The surface this nanobody covers on ORF060, a protein from Bacilli, is mostly helical and rich in charge. Acidic side chains and lysines surround a few hydrophobic residues, and short stretches of loop offer exposed backbone for hydrogen bonding.

The target: MDTNKLKSKLVYNKIDPSTLLDSLKEKGINISKSSYYKRMRGEVEFSLSEIRSIADILELTPEEIMDIFFN

The starting nanobody: QVQLVESGGGLVQAGDSLRLSCAASGRTFYLAATGWFRQALGKEREFVAVIKGIKGRIYYTDSVKGRFTISRDNAKNTVYLQMNSLKPEDTAVYYCARMLFTSREGVGLPGEYDYWGQGTQVTVSS

Co-folded model of the target and the binder:
Amino acid sequence: MDTNKLKSKLVYNKIDPSTLLDSLKEKGINISKSSYYKRMRGEVEFSLSEIRSIADILELTPEEIMDIFFN
Amino acid sequence: QVQLVESGGGLVQAGDSLRLSCAASGRTFYLAATGWFRQALGKEREFVAVIKGIKGRIYYTDSVKGRFTISRDNAKNTVYLQMNSLKPEDTAVYYCARMLFTSREGVGLPGEYDYWGQGTQVTVSS
């Protein structure tokens, strides 16, 4: 996973961590802030369901999904 | 919990304009899709317009293209429907609705919208 590309997408769209986690919770994905930061540091992988939901929120293309999460 | 409140309905004559408002709650408002459906007496609820996700992609049903304009004010958590050149056929209860998932193509089916307003009546007399 390219965490710098993911961070860049979030910052560009002005999505702070609390707003992202609230949107994920609406989609049935409960991640604590600490668990989120472990993923952003590369210590834990995002699950497929987490990736799908983040891709929906950021409106990522299939190419962007591959570049960020599966490179 | 998302709440949606419509306003701006009324009785007008054919050719008139009307602006509907949908006030939404929550800080995830601009990440979801917010749209308008309408239901005429004795008919099924039908799609009118939607504005989707962070990119603000817009879709209309064919019968309102060129006459209706959907817009969104993220600072006020509000979606608008500007309805110009109204026809008697536009008479219906207009519902604001929210769809959580925005990456799919198209406008979604009514069952994909998880929150609905109470509706506002629009009546267009000849």
């Amino acid at each position: 996973m390219d965490t710098n590309k993911l961070k860049s997408k979030l910052v560009y769209n002005k999505i702070d961590p609390s707003t992202l986690l609230d949107s994920l919770k609406e989609k049935g994905i409960n991640i604590s802030k600490s668990s989120y930061y472990k993923r952003m540091r590369g210590e834990v992988e995002f699950s497929l369901s987490e990736i799908r939901s983040i891709a929906d929120i950021l409106e990522l293309t299939p190419e962007e999904i591959m570049d960020i999460f599966f490179n | 919990q998302v709440q949606l409140v419509e306003s701006g309905g009324g009785l007008v004559q054919a050719g008139d304009s009307l602006r509907l408002s949908c006030a939404a709650s929550g800080r995830t408002f601009y990440l979801a899709a917010t749209g308008w459906f309408r239901q005429a007496l004795g008919k099924e609820r039908e799609f009118v317009a939607v504005i989707k996700g962070i990119k603000g992609r817009i879709y209309y049903t064919d019968s309102v293209k060129g006459r209706f304009t959907i817009s969104r004010d993220n600072a006020k958590n509000t979606v608008y429907l500007q309805m110009n050149s109204l026809k008697p056929e536009d008479t219906a209860v207009y519902y604001c609705a929210r769809m959580l998932f925005t990456s799919r193509e198209g406008v979604g089916l009514p069952g994909e919208y998880d929150y609905w307003g109470q509706g506002t009546q629009v009546t267009v007399s000849s």

Every structure and outcome here is computed, so "better" means a better predicted interface, with no experiment behind it. Residues are numbered sequentially along each chain, without an antibody numbering scheme.

In the starting model, the binder's CDR1 lies over target residues K14 to E26 and reaches across to I57. CDR2 meets the target's N13, L58 and E59, while CDR3 runs past E26 and K27 to D56. Each step mutates the best design so far, which we'll call the parent, and is judged against it. Mutations are always in the binder.

We begin with L31F, which is likely a major setback. The binder's L31, in CDR1, rests against the target's I15 and I57, a small hydrophobic patch among polar neighbors. With phenylalanine there, the model cannot place the nanobody reliably. The ring is just as greasy as leucine but larger and flatter, so this patch may care about shape as well as hydrophobicity.

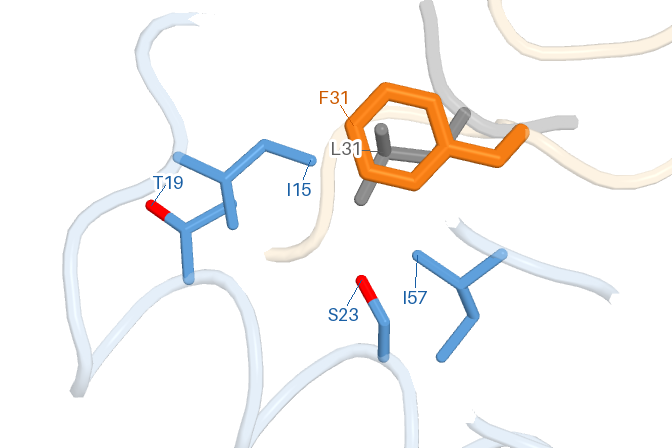
L31F beside the target's I15, T19, S23 and I57, with the old side chain in gray, the new one in orange and target residues in blue. In every panel, a dashed line is a polar contact in that particular model; only those that persist from model to model count as bonds in the text.

With L31F/T102W, predicted binding goes down. The second mutation is in CDR3, where the parent's T102 hydrogen bonds with the target's D56. The drop is smaller than with L31F alone, but the binder's position is again uncertain, so we can't say what the tryptophan is doing.

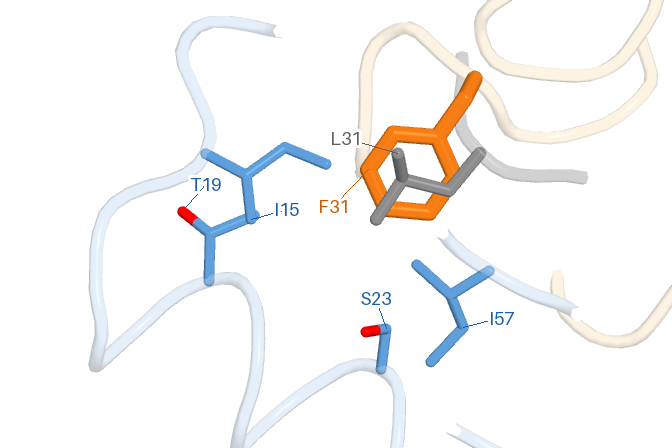
L31F, with the target's I15, T19, S23 and I57 around it.

As long as Y30N/L31Y is included, the binder is expected to underperform the parent. This pair replaces Y30, which hydrogen bonds to the backbone of the target's K14, and puts another ring where leucine met I15 and I57. No dependable binding mode emerges. That fits a dislike of aromatics at position 31, though the shorter asparagine could share the blame.

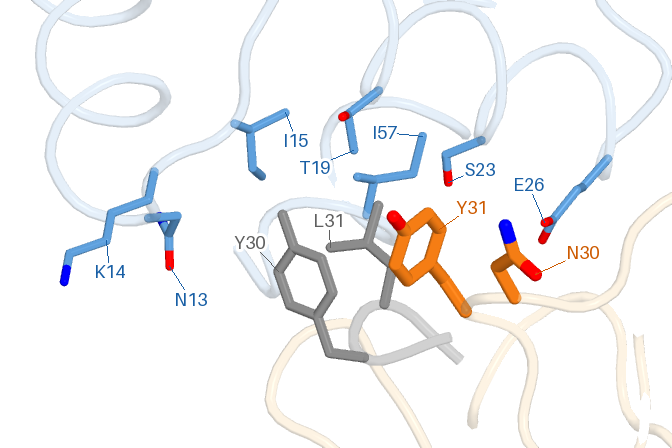
Y30N/L31Y near target residues N13, K14, I15 and I57.

As far as predicted binding goes, Y30R is beneficial. Where tyrosine bonded only to the backbone of the target's K14, arginine reaches the backbone of N13 as well. Its long, flexible side chain ends in a spread of hydrogen bond donors, which plausibly suits neighboring backbone carbonyls better than a lone hydroxyl does. Y30R is carried forward.

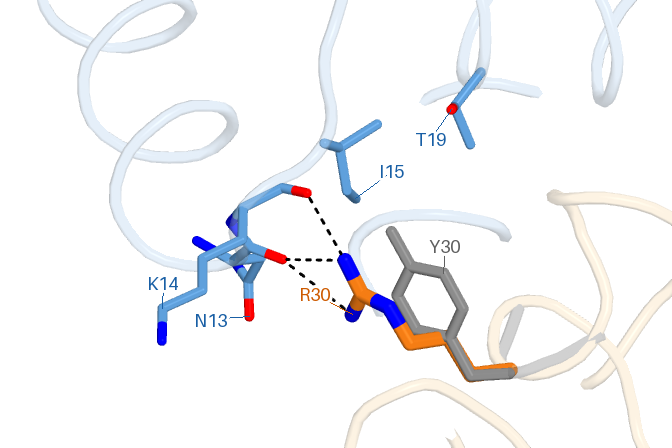
Y30R alongside the target's N13, K14 and I15.

The K55Y/L100T/T102I variant is predicted to bind the target better. In CDR2, Y55 lies against the target's E59, as the lysine did. In CDR3, T100 keeps the contact with E26 and the backbone hydrogen bond to K27, and also nestles against K27. I102 gives up threonine's bond to the backbone of the target's D56, but keeps the bond made through its own backbone and adds a contact with E59. Meanwhile, the binder's I54 stops leaning on E59.

Charged side chains have hydrocarbon stems, and covering those of the target's K27 and E59 may account for the gain. No single mutation can take the credit, and all three join the parent.

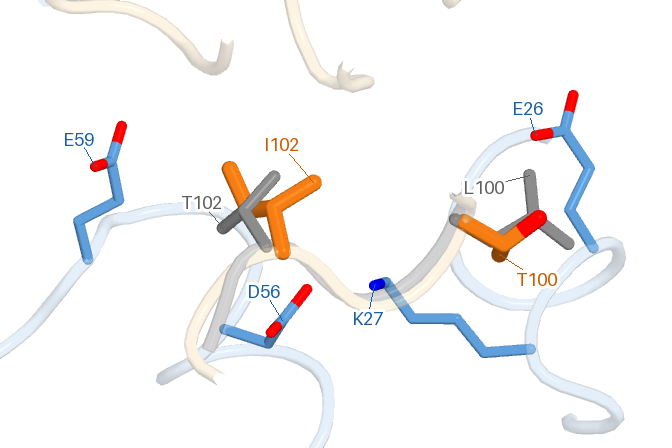
L100T and T102I among target residues E26, K27, D56 and E59.

R98K/F101E/I102K is likely a severe setback. In the parent's CDR3, R98 forms a salt bridge with the target's E26, F101 lies against K27, R52 and D56, and I102 engages D56 and E59. Neither new lysine holds a lasting contact. E101 does pair with the target's K27, but the binder's S103 loses its hydrogen bonds to D56, and its L31 comes away from I57. A new salt bridge seems poor compensation for a loosened loop.

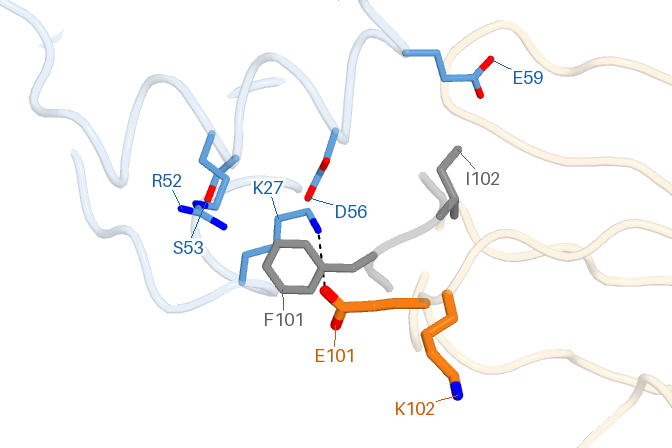
F101E and I102K, shown with the target's K27, R52, D56 and E59.

Under R30G/T100S, modelled binding falls sharply. Glycine removes the side chain that reached the backbone of the target's N13 and K14, and serine lacks the methyl group of the threonine that sat against E26 and K27. The prediction no longer settles on a placement. Trimming CDR1 and CDR3 together may leave too little to hold on with, but their effects can't be separated.

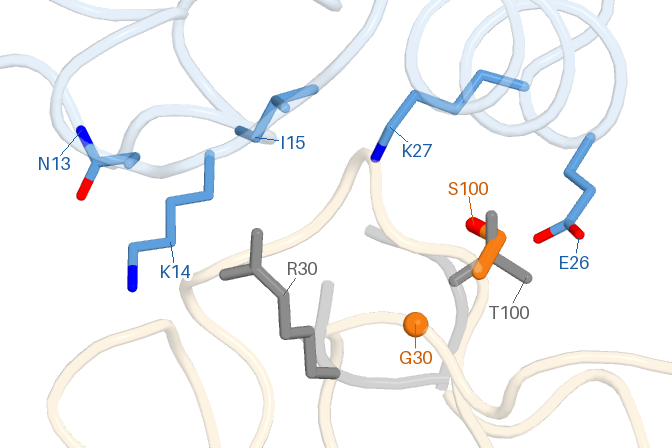
R30G/T100S laid onto the parent's pose, near the target's N13, K14, E26 and K27.

With R27F/F101L included, the binder should trail the parent in predicted binding. The binder's R27 lay along the target's S18, T19 and D22 and formed a salt bridge with D22, while phenylalanine only grazes E26. Next door, the binder's T28 gains a backbone hydrogen bond to E26 but loses its close fit against D22, S23 and E26. In CDR3, L101 merely brushes the target's K27 and D56 and no longer reaches R52. Both loops lose contact, so either mutation could be responsible.

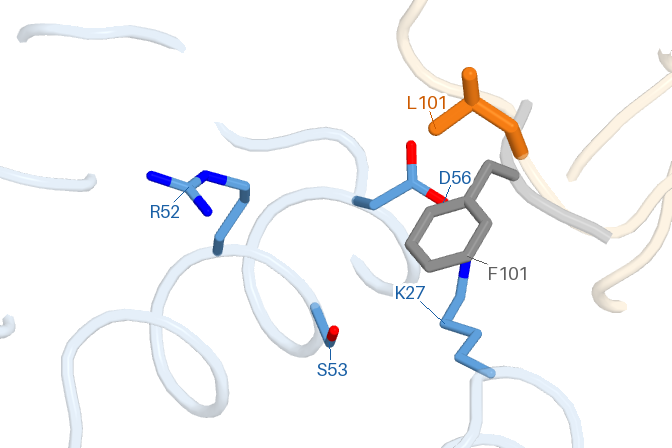
F101L facing the target's K27, R52, S53 and D56.

For predicted binding, G106N is neutral. This CDR3 position has no persistent contact with the target as either glycine or asparagine, so there is little at the interface for the swap to change. The parent keeps its glycine.

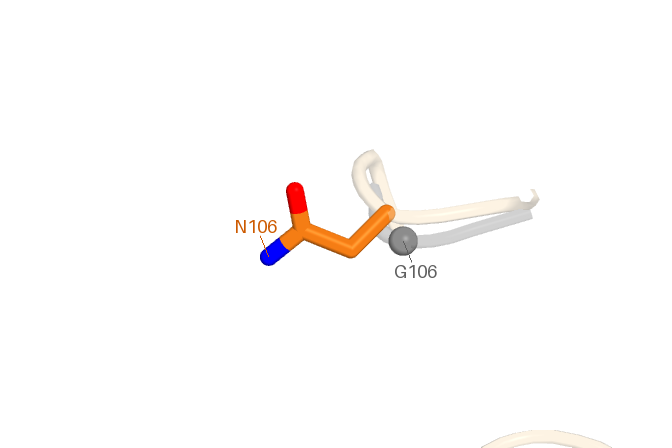
G106N, with no target residue close enough to be drawn.

The T28N variant is predicted to bind far worse. The binder's T28 sits snugly against D22, S23 and E26 on a target helix and hydrogen bonds to E26. Asparagine can form hydrogen bonds too, yet the model finds no convincing arrangement for the complex. Threonine's compact, branched shape probably matters here along with its hydroxyl.

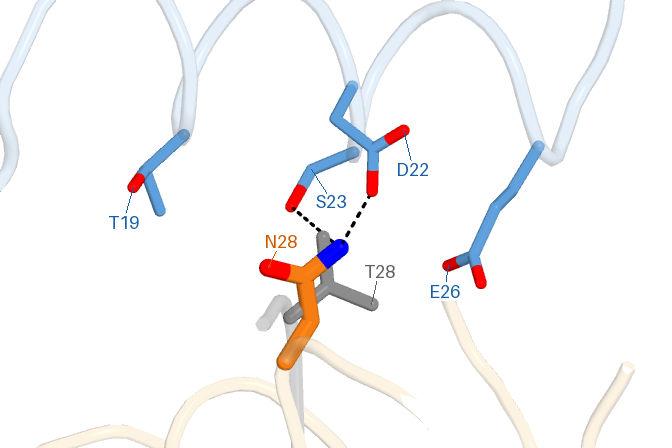
T28N against the target's T19, D22, S23 and E26.

R27H/I54S/S103T is likely a large step backward, and it disturbs every CDR. Histidine is shorter than R27 and usually uncharged, making it a weak partner for the target's D22. Serine offers little of the hydrophobic surface that I54 sets against the target's N13 and L58. Threonine adds a methyl where S103 hydrogen bonds to D56. Any of these could hurt, and without a trustworthy pose we can't choose among them.

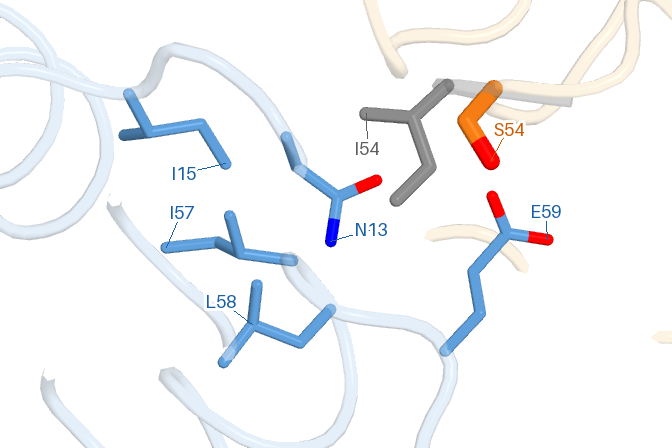
I54S laid onto the parent's pose, with the target's N13, L58 and E59 nearby.

What happens to predicted binding with F101S is that it drops steeply. The ring spanned the target's K27, R52 and D56, whereas serine makes only glancing contact with K27. The damage spreads along the binder's loop: I102 and S103 both lose their backbone hydrogen bonds to D56, and I102 leaves E59. Since this mutation comes alone, it is good evidence that a large side chain at 101 helps seat its neighbors.

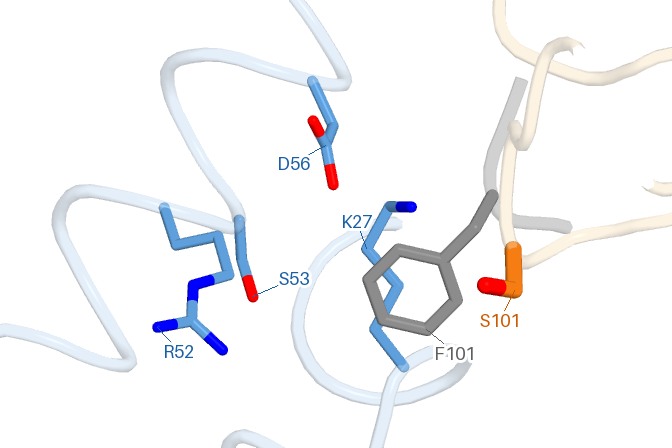
F101S beside target residues K27, R52, S53 and D56.

As long as it carries L31F/I54L, the binder is expected to fall well short of the parent. The ring returns to the patch formed by the target's I15 and I57, and leucine shifts the branch point of the side chain that meets N13 and L58. The complex cannot be modelled with any certainty. L31F was already very costly alone in the starting design, so we learn little about I54L.

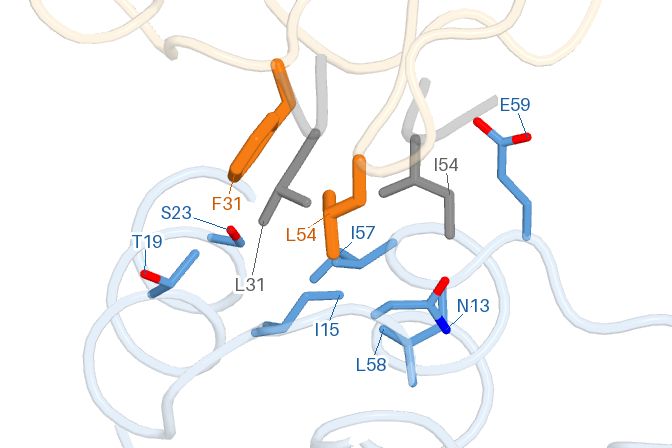
L31F/I54L around the target's N13, I15, I57 and L58.

T28R/R57K is strongly detrimental to predicted binding. The binder's T28 was fitted against the target's D22, S23 and E26, and its R57, in CDR2, formed a salt bridge with E59. Positive charges might seem a natural match for these acids, but the variant has no well-defined pose. Arginine may be too bulky for the threonine's spot, which would agree with T28N, although R57K could also contribute.

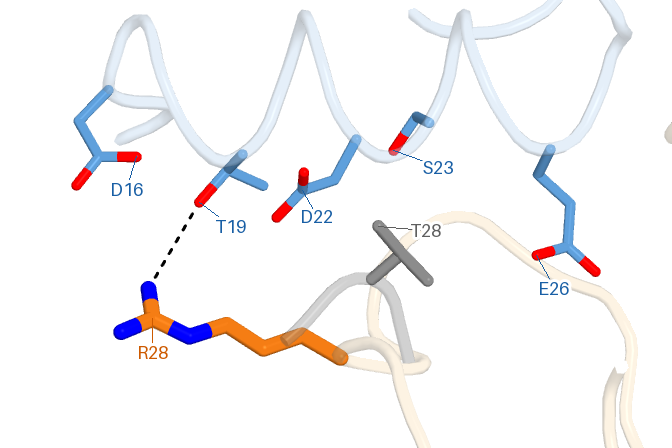
T28R with the target's D22, S23 and E26 close by.

The Y55R/T100P variant binds much worse in the prediction. Locally, R55 looks excellent: it keeps the tyrosine's contact with the target's E59 and adds a salt bridge and hydrogen bonds, while the binder's I54 settles back against E59. P100, however, retains only the contact with E26 and loses its hold on K27, backbone hydrogen bond included. Further along, the binder's I102 and S103 lose their hydrogen bonds to D56. Proline's rigid backbone may bend CDR3 out of register, outweighing whatever the arginine offers.

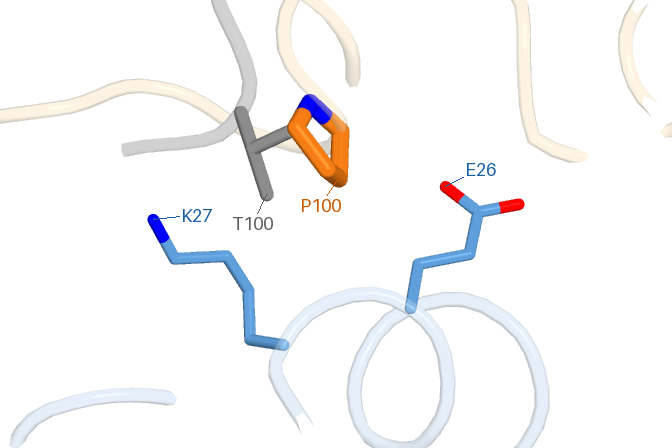
T100P next to the target's E26 and K27.

G106N/E112D is likely an improvement. Neither CDR3 position holds a steady contact with the target before or after. Elsewhere, the binder's R27 even loses touch with the target's T19, and its R57 loses the salt bridge to E59, so the contacts don't explain the gain. G106N alone made no real difference, which points to E112D or the combination, perhaps acting through loop shape. Both mutations are carried forward.

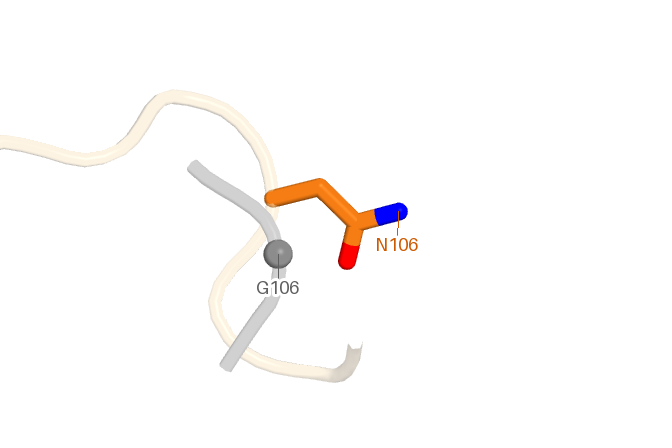
G106N, which has no target residue near enough to appear.

With L31I/F101M, computed binding goes down. I31 still touches the target's I15 but loses I57, while M101 keeps the ring's contacts with K27, R52 and D56. Elsewhere, the binder's R27 regains T19 and its T100 slips off E26. The lost reach to the target's I57 is a plausible cause, and would mean that even leucine's isomer fits less well, but the methionine may carry a cost too. The parent stands.

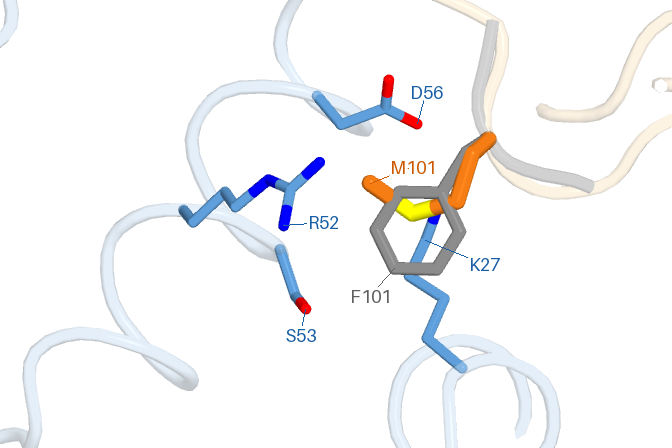
F101M among the target's K27, R52, S53 and D56.

The best design overall is therefore Y30R/K55Y/L100T/T102I/G106N/E112D. Its interface is modelled with confidence, and it is predicted to bind far better than the starting nanobody.

Its sequence: QVQLVESGGGLVQAGDSLRLSCAASGRTFRLAATGWFRQALGKEREFVAVIKGIYGRIYYTDSVKGRFTISRDNAKNTVYLQMNSLKPEDTAVYYCARMTFISRENVGLPGDYDYWGQGTQVTVSS

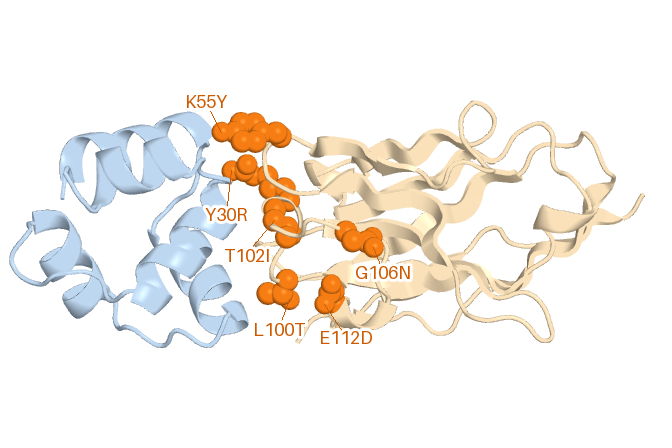
The whole final complex, with the target in pale blue, the binder in pale orange and the side chains that differ from the start as orange spheres.

So what does this target want? In CDR1, the predictions favor a small, branched hydrogen bonder, threonine, at binder position 28 against the target's D22, S23 and E26. They favor a long donor, arginine, at 30 for the backbone of N13 and K14, and leucine at 31 to span I15 and I57. The binder's R27 and R98 supply salt bridges to the target's D22 and E26, and its I54 and Y55 cover N13, L58 and E59, though none of these was varied alone.

In CDR3, the predictions favor a large hydrophobic side chain at 101, with phenylalanine the best seen, lying across the target's K27, R52 and D56. Around it, the binder's T100, I102 and S103 provide backbone hydrogen bonds to K27 and D56. Away from the interface, N106 with D112 is favored for reasons that remain unclear.

The models argue against aromatic rings at binder position 31, larger side chains at 28, small or acidic ones at 101, and probably proline at 100. Although this surface is highly charged, the variants that gain a salt bridge while losing CDR3's hydrogen bonds to the target's D56 are predicted to be much worse off.